Shaping a nanobody against a putative quinol monooxygenase from Rhizobium

An aspartate stands out at this site, a negative charge on a helical surface made largely of leucine, alanine and valine. It belongs to our target, a putative quinol monooxygenase from Rhizobium, and the binder facing it was a nanobody of 123 residues. Every structure and every effect on binding described here is a computer prediction, at best a plausible guess, and nothing was measured.

The target sequence, possibly one domain of the protein: MVRLKIHPGKLDEFKRIAADSIRVAREKDTGTIRYDIFLNDNETEAVVYEEFANPAARLEHLANLDGNVAGMLAIVDMQAVVSF

The starting nanobody: QVQLQESGGGLVQAGGSLRLSCTTSGLVESIAYVSWFRQAPGEEREFVGAIFTIRDSTDYADSVKGRFTISRDNAKNTFYLQMNSLKTEDTAVYYCAALLLYPTDPNDEFLYWGQGTQVTVSS

Co-folded model of the target and the binder:
């Protein structure tokens, strides 16, 4: 579980990248068990819930995300991380 | 664990160049991305650029694109930020951070951070 603080004014860009990342997990990943993104009520923070079958599945997922990782890093602060 | 240490910061005149280093240690084979961030006094931390270690593909913030280049030297476990055509607005503390391929502990950090190095660009 990864906690993200969304930069002010970046909510629409966050939603676009999040939606594309979920689509990538659904359509291109073969070993991703769970990839969910939840916004808090005032849409200032998100939690990413990810689970992979094995380490190779995570590598596949990161490769399939392509530039979305960098795009997300540009608009959020990472706070706390719990990996499954 | 991964440890990161930035170096190479300093004072440089506008229009000049500077190369920062990010030396990595520990589980360096587990690094998926190395990213550079910067933070000026009183401002939010700003993404500068990143390199995906599997394909050496790079991405940059619009404010630095064409002026900054990320590269690596695997023999030295070191990533570089080459900064050219520096402007006074580039003045900041620069941080490198790593995202791991293989989280080894469910409580591991998403990003592992260096301590930062100061870059000051004078007119």

Residues are numbered sequentially along each chain, not by an antibody convention. At the start, the nanobody's Tyr33, in CDR1, and Arg55, in CDR2, made polar contacts with that aspartate, the target's Asp66. Framework residues Phe37 and Phe47 covered the target's Leu73, with Phe47 also reaching Ala70 and Ala74. CDR3 ran from the target's Pro55 and Arg58 over to its strands. A script chose the mutations, all in the nanobody, and each mutant was built from, and compared with, the best design so far.

1. Arg55Lys, in CDR2, performed about as well as the starting design in silico. The arginine had formed a salt bridge with the target's Asp66 and a hydrogen bond to the backbone of Ala63. Lysine kept the positive charge but made neither interaction, and only brushed Ala63. A salt bridge can look important and still contribute little, perhaps because water competes for both partners. We kept the arginine.

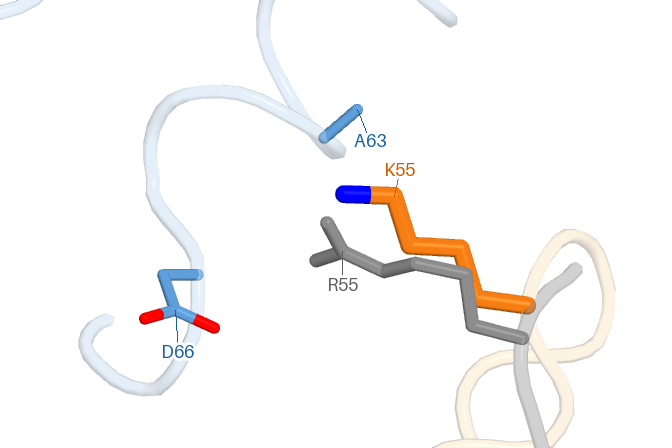
Arg55Lys near the target's Ala63 and Asp66, with the old side chain in gray, the new one in orange and target residues in blue. Here and below, any dashes link polar atoms that lie close in one sampled model; the text follows the consensus of the predictions, so the two can differ.

2. Tyr102Gly, in CDR3, underperformed the starting design in silico. The tyrosine had rested against the target's Pro55, a common pairing of an aromatic ring with a proline ring. Glycine, with no side chain, gave that up and merely grazed Arg58. It also makes a backbone more flexible, so the cost could have come from a looser loop as well as from the missing contact. Tyrosine stayed.

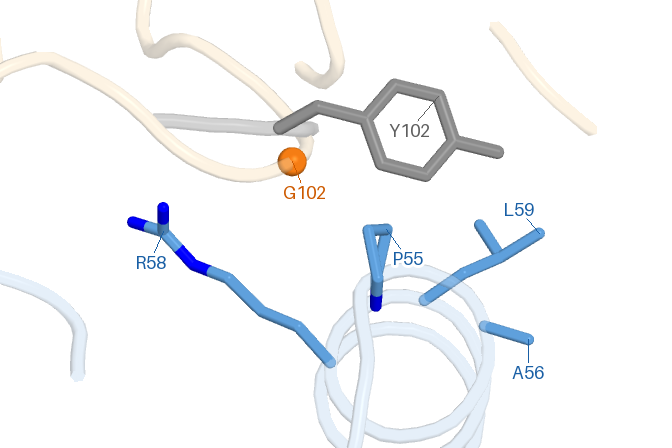
Tyr102Gly with the target's Pro55, Ala56, Arg58 and Leu59.

3. Asp108Glu, also in CDR3, made no real difference in silico. Both the aspartate and the glutamate had only a glancing contact with the target's Val81. The mutation preserved the charge and added one methylene group at the fringe of the interface, where the extra reach apparently found nothing useful. It was not carried forward.

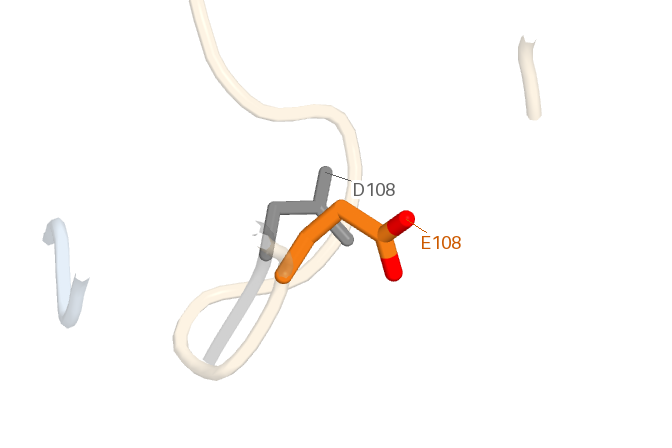
Asp108Glu, with no target residue close enough to be drawn.

4. With Phe52Arg, in CDR2, the mutant underperformed by a wide margin in silico. The phenylalanine had lain against the target's Ala63, whose small side chain leaves room for a ring to approach the helix. With arginine, the complex could not be modelled reliably, so there were no new contacts to trust. A flexible, charged side chain was probably a poor substitute for a ring fitted to that surface, and we stayed with phenylalanine.

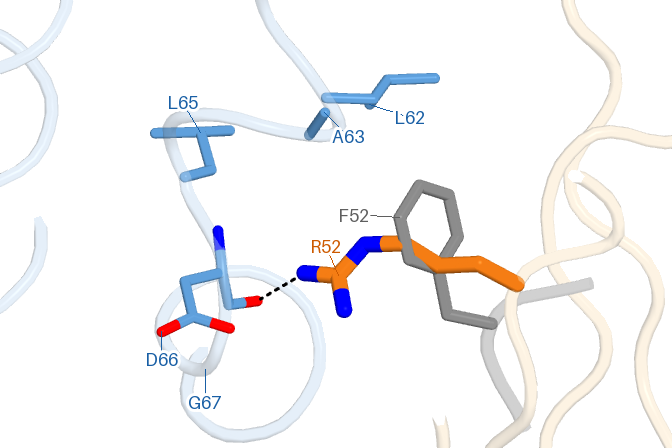
Phe52Arg beside the target's Leu62, Ala63, Leu65, Asp66 and Gly67.

5. Leu99Pro, near the beginning of CDR3, heavily underperformed in silico. The leucine had made only faint contact with the target's Arg58 and Val69, yet the proline mutant had no dependable binding arrangement at all. Those light contacts hardly explain such a loss. More likely, proline's constrained backbone and missing amide hydrogen disturbed the loop just ahead of Leu100 and Leu101, whose backbones hydrogen-bonded to the target's Arg58. The starting design remained the best.

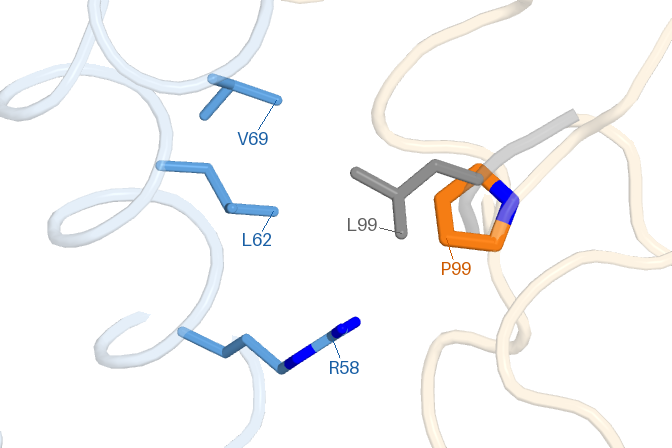
Leu99Pro with the target's Arg58, Leu62 and Val69.

6. Asp59His, in CDR2, outperformed the starting design in silico. The aspartate had touched the target's Ala70, which put a negative charge close to the target's own Asp66. Histidine kept the Ala70 contact, leaned against Asp66 and hydrogen-bonded to it. Trading a like charge for a ring that can donate a hydrogen bond is a plausible reason for the gain.

The surroundings adjusted too. The nanobody's Tyr33, previously bonded to the backbone of Asp66, gained a hydrogen bond to that residue beyond the backbone, and Phe52 settled against it. The nanobody's Arg45 formed a salt bridge with the target's Asp77, while Phe110 lost its contact with Val81. This mutant became the best design so far.

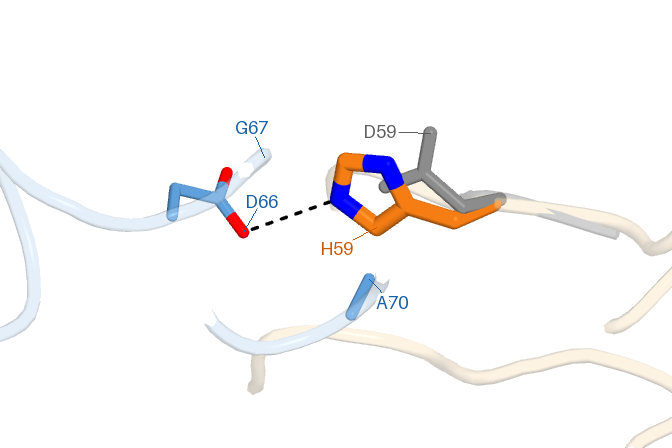
Asp59His next to the target's Asp66, Gly67 and Ala70.

7. Ala50Lys, in CDR2, greatly underperformed the His59 design in silico. The alanine had only just reached the target's Leu73, and with lysine the prediction failed to settle on a convincing complex. A residue with little contact may still have little room. Here a long, charged side chain would probably have been forced against the largely nonpolar helix face, so alanine was retained.

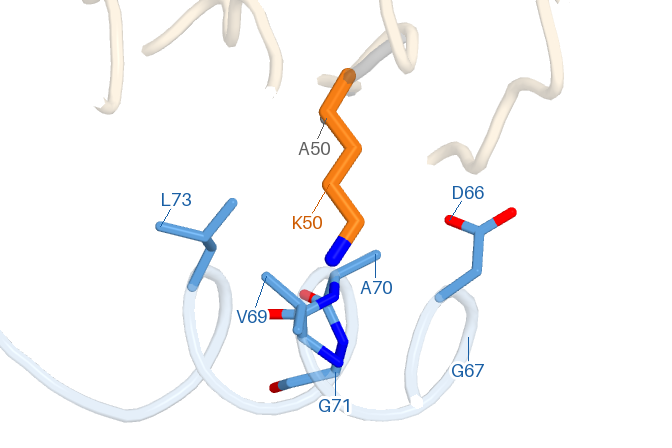
Ala50Lys, with the mutant laid onto the earlier design's pose, near the target's Asp66, Val69, Ala70 and Leu73.

8. Tyr102Glu came out roughly level with the best design so far in silico. The tyrosine's contact with the target's Pro55 gave way to a light touch of glutamate on Pro55 and Arg58, with no salt bridge. So the ring was dispensable, at least in this background. The earlier glycine result may have reflected backbone flexibility, or the complete absence of a side chain, more than a need for an aromatic one. We left Tyr102 in place.

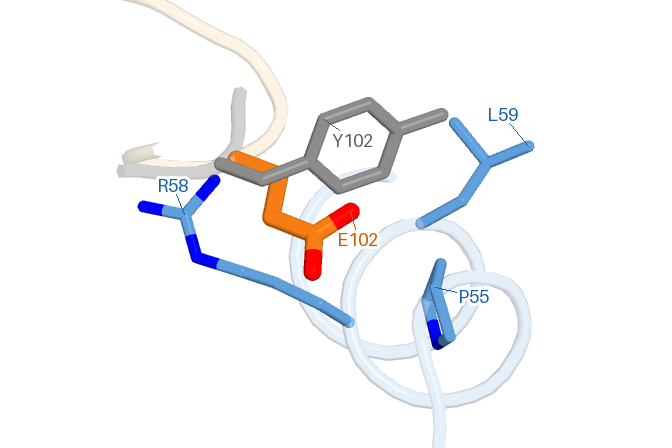
Tyr102Glu with the target's Pro55, Arg58 and Leu59.

9. For Tyr33Glu, in CDR1, the result was a severe underperformance in silico. The tyrosine had hydrogen-bonded to the target's Asp66 and lain against Val69, whereas the glutamate mutant could not be placed on the target with any certainty. Glutamate removed the ring that covered the valine and would have brought a negative charge toward Asp66. Either could have hurt, and the mutation was dropped.

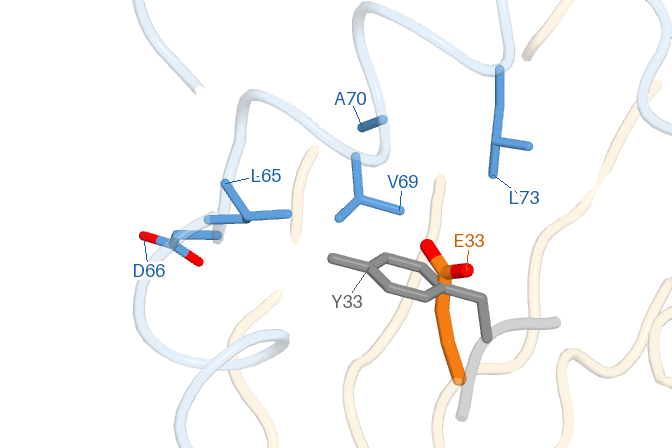
Tyr33Glu facing the target's Leu65, Asp66, Val69, Ala70 and Leu73.

10. Glu109Arg, in CDR3, neither outperformed nor underperformed in silico. Glutamate and arginine alike only skimmed the target's Ala80, and elsewhere the salt bridge between the nanobody's Arg45 and the target's Asp77 disappeared. That a full charge reversal mattered so little suggested that position 109 had no important partner in this pose. Glutamate stayed.

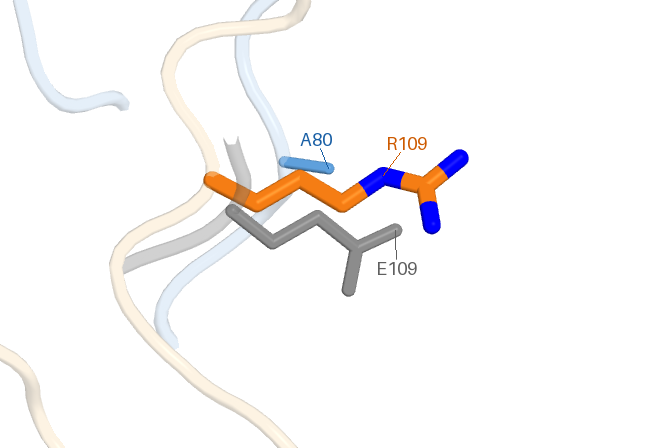
Glu109Arg near the target's Ala80.

11. Pro106Ala, in CDR3, left performance essentially unchanged in silico. The proline had brushed the target's Val81, Val82 and Ser83, and the alanine made no consistent contact with the target. Neither those marginal contacts nor the stiffness of the proline seemed to be worth much, but removing them brought no gain, and the mutation was set aside.

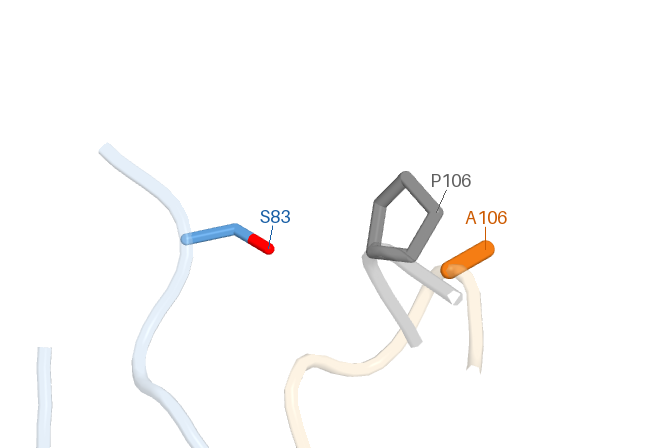
Pro106Ala near the target's Ser83.

12. Glu109Gln roughly matched the best design so far in silico. The neutral glutamine grazed the target's Ala80 just as the glutamate had. The nanobody's Tyr102 picked up a contact with the target's Arg58, and the bridge from Arg45 to the target's Asp77 was lost again. Negative, positive and neutral residues had now fared alike here, and that bridge also looked expendable. We kept Glu109.

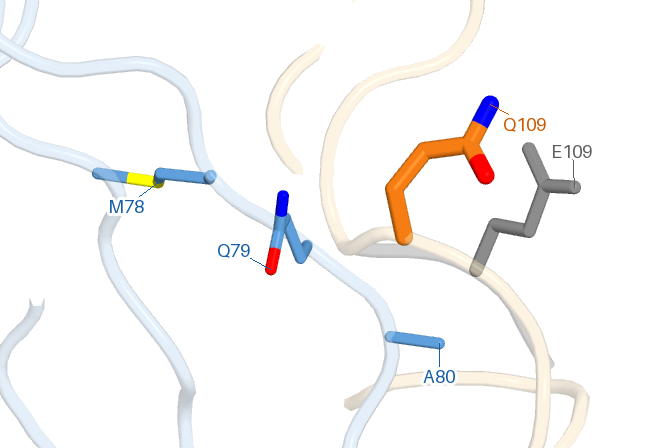
Glu109Gln, with the old binder laid onto the new pose, beside the target's Met78, Gln79 and Ala80.

13. Pro106Gly also amounted to a tie in silico. Like alanine, glycine gave up the proline's faint contacts with the target's Val81, Val82 and Ser83 and found no lasting replacement. Glycine had been costly at position 102 but was tolerated here, which suggested that this stretch of CDR3 could afford more freedom. Proline was retained.

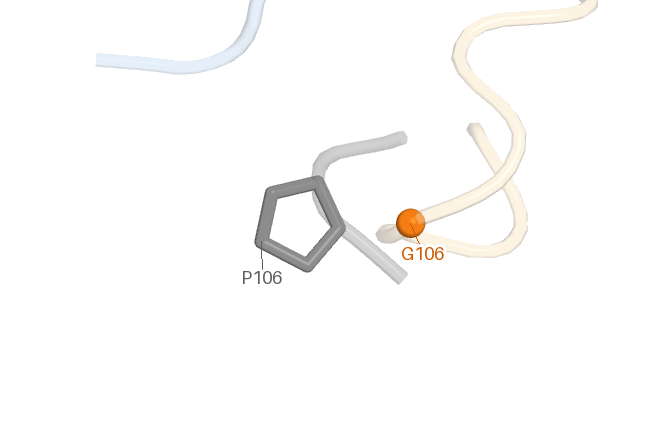
Pro106Gly, with the old binder laid onto the new pose and no target residue close enough to be drawn.

14. Phe52Trp markedly underperformed in silico. By now the phenylalanine was nestled against the target's Leu62, Ala63 and Asp66, and substituting tryptophan left no credible model of the complex. Being aromatic was evidently not enough. Since arginine and tryptophan both extend farther than phenylalanine, the simplest inference was a space with tight limits on size and shape. Phe52 stayed.

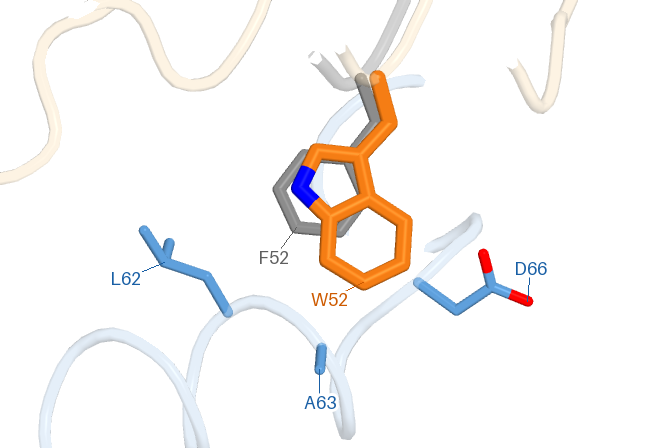
Phe52Trp against the target's Leu62, Ala63 and Asp66.

15. The Tyr33Phe mutant outperformed the best design so far in silico. Removing the hydroxyl ended the hydrogen bond to the target's Asp66, but the ring still covered Val69 and now lay against Asp66 as well. Elsewhere, His59 gained contact with the target's Gly67, Tyr102 with Arg58, and Leu111 with Leu73.

Taken with the glutamate result, this pointed to the ring as the valuable part of residue 33. A partly buried hydroxyl must repay the cost of leaving water, and with His59 already bonding to Asp66, this one may not have done so. Phe33 joined His59 in the best design so far.

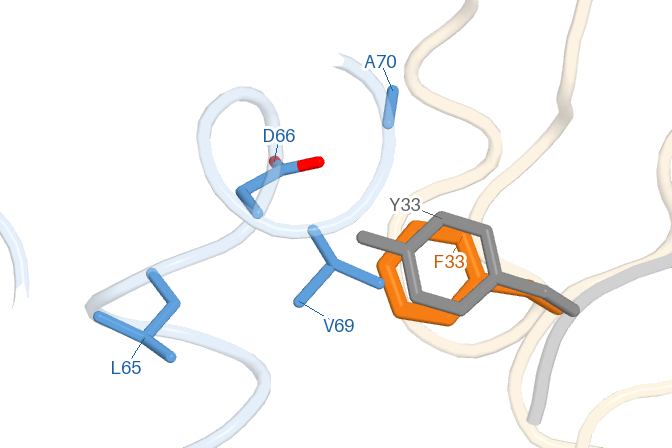
Tyr33Phe with the target's Leu65, Asp66, Val69 and Ala70.

16. Phe110Lys, in CDR3, outperformed the Phe33 and His59 design in silico. The phenylalanine had contacted the target's Val2 and Met78 and, in this design, Val81 again. Lysine lay against Ala80 instead, and the nanobody shifted on the target. Phe33 and Phe37 gained contact with the target's Leu73, and Phe47 with Ala70, while Phe33 left Asp66 and Phe52 left Leu62 and Ala63.

Giving up a hydrophobic contact would usually be expected to weaken binding, and the lysine made no salt bridge to compensate. Its own contact does not explain the gain. Possibly, removing the ring let the rest of the nanobody sit better along the helix. Lys110 was carried forward.

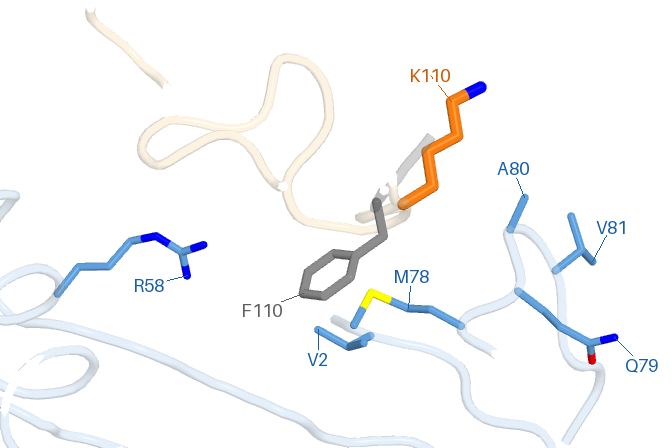
Phe110Lys among the target's Val2, Arg58, Met78, Gln79, Ala80 and Val81.

17. Arg55Val underperformed this new best design in silico. The arginine now only grazed the target's Ala63, and valine actually made fuller contact with it. However, the nanobody's Ile54 lost its own contact with Ala63, and Phe47 lost Ala70. Because lysine had been tolerated earlier, the position may prefer a long, positive side chain, or the branched valine may have nudged its neighbours out of place. Arginine was kept.

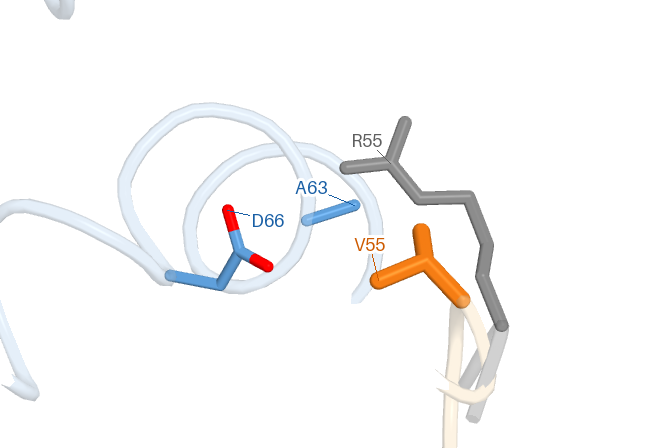
Arg55Val near the target's Ala63 and Asp66.

18. Leu99Trp performed on a par with the best design so far in silico. Where leucine had lightly touched the target's Arg58 and Met78, tryptophan pressed against Val2 and Met78. The nanobody's Leu101 gained contact with the target's Arg58, and Glu109 met Met1 and hydrogen-bonded to its backbone, while Ile54 lost Leu62. The added contacts brought no net benefit, so leucine stayed. Room for so large a residue supported the idea that proline's problem had been its backbone.

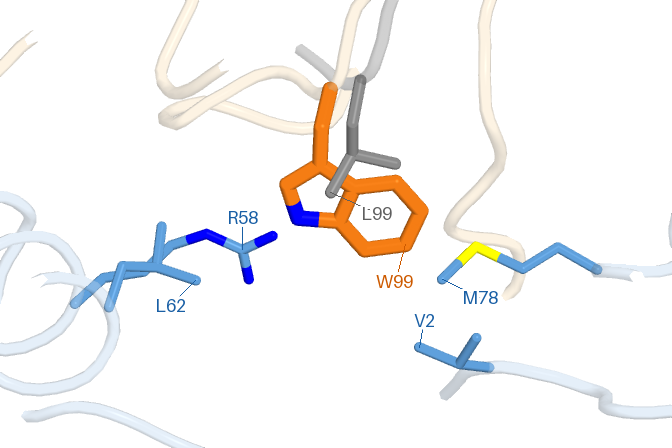
Leu99Trp with the target's Val2, Arg58, Leu62 and Met78.

The best design overall carried Tyr33Phe, Asp59His and Phe110Lys. It far outperformed the starting nanobody in silico, and its interface was predicted with confidence.

Its sequence: QVQLQESGGGLVQAGGSLRLSCTTSGLVESIAFVSWFRQAPGEEREFVGAIFTIRDSTHYADSVKGRFTISRDNAKNTFYLQMNSLKTEDTAVYYCAALLLYPTDPNDEKLYWGQGTQVTVSS

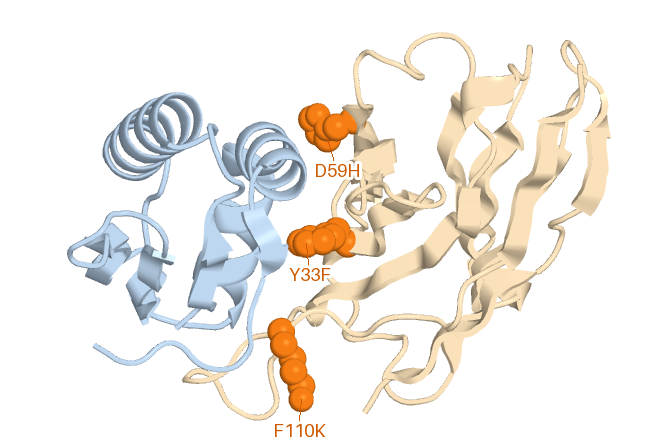
The whole final complex, with the target in pale blue, the nanobody in pale orange and the side chains that differ from the start as orange spheres.

So what did this target want? The predictions favored aromatic rings along its helical face. In the final model, the nanobody's Phe33, Phe37, Phe47 and Phe52 together covered the target's Val69, Ala70, Leu73 and Ala74, and Ile54 lay over Leu59, Leu62 and Ala63. The target's Asp66 took hydrogen bonds from His59 and Ser57, and the clearest lesson there was to offer it a donor in place of another acid.

CDR3 held the other side of the site, partly through backbone hydrogen bonds, with Leu101 bonding to the target's Arg58, Pro106 and Glu109 to Met1, and Asn107 to Arg3. Asp108 and Glu109 formed salt bridges with the target's Arg3 and Arg58, although Glu109 also sat near the like-charged Glu50. Mutations at 106, 108 and 109 had made little difference, but all were tried before the pose shifted, so that tolerance may no longer hold.

The predictions favored phenylalanine at 33 and 52, histidine at 59, a small residue at 50, a long, positive one at 55, and lysine over phenylalanine at 110. They argued against acids at 33 or 59, lysine at 50, anything longer than phenylalanine at 52, valine at 55, proline at 99 and glycine at 102.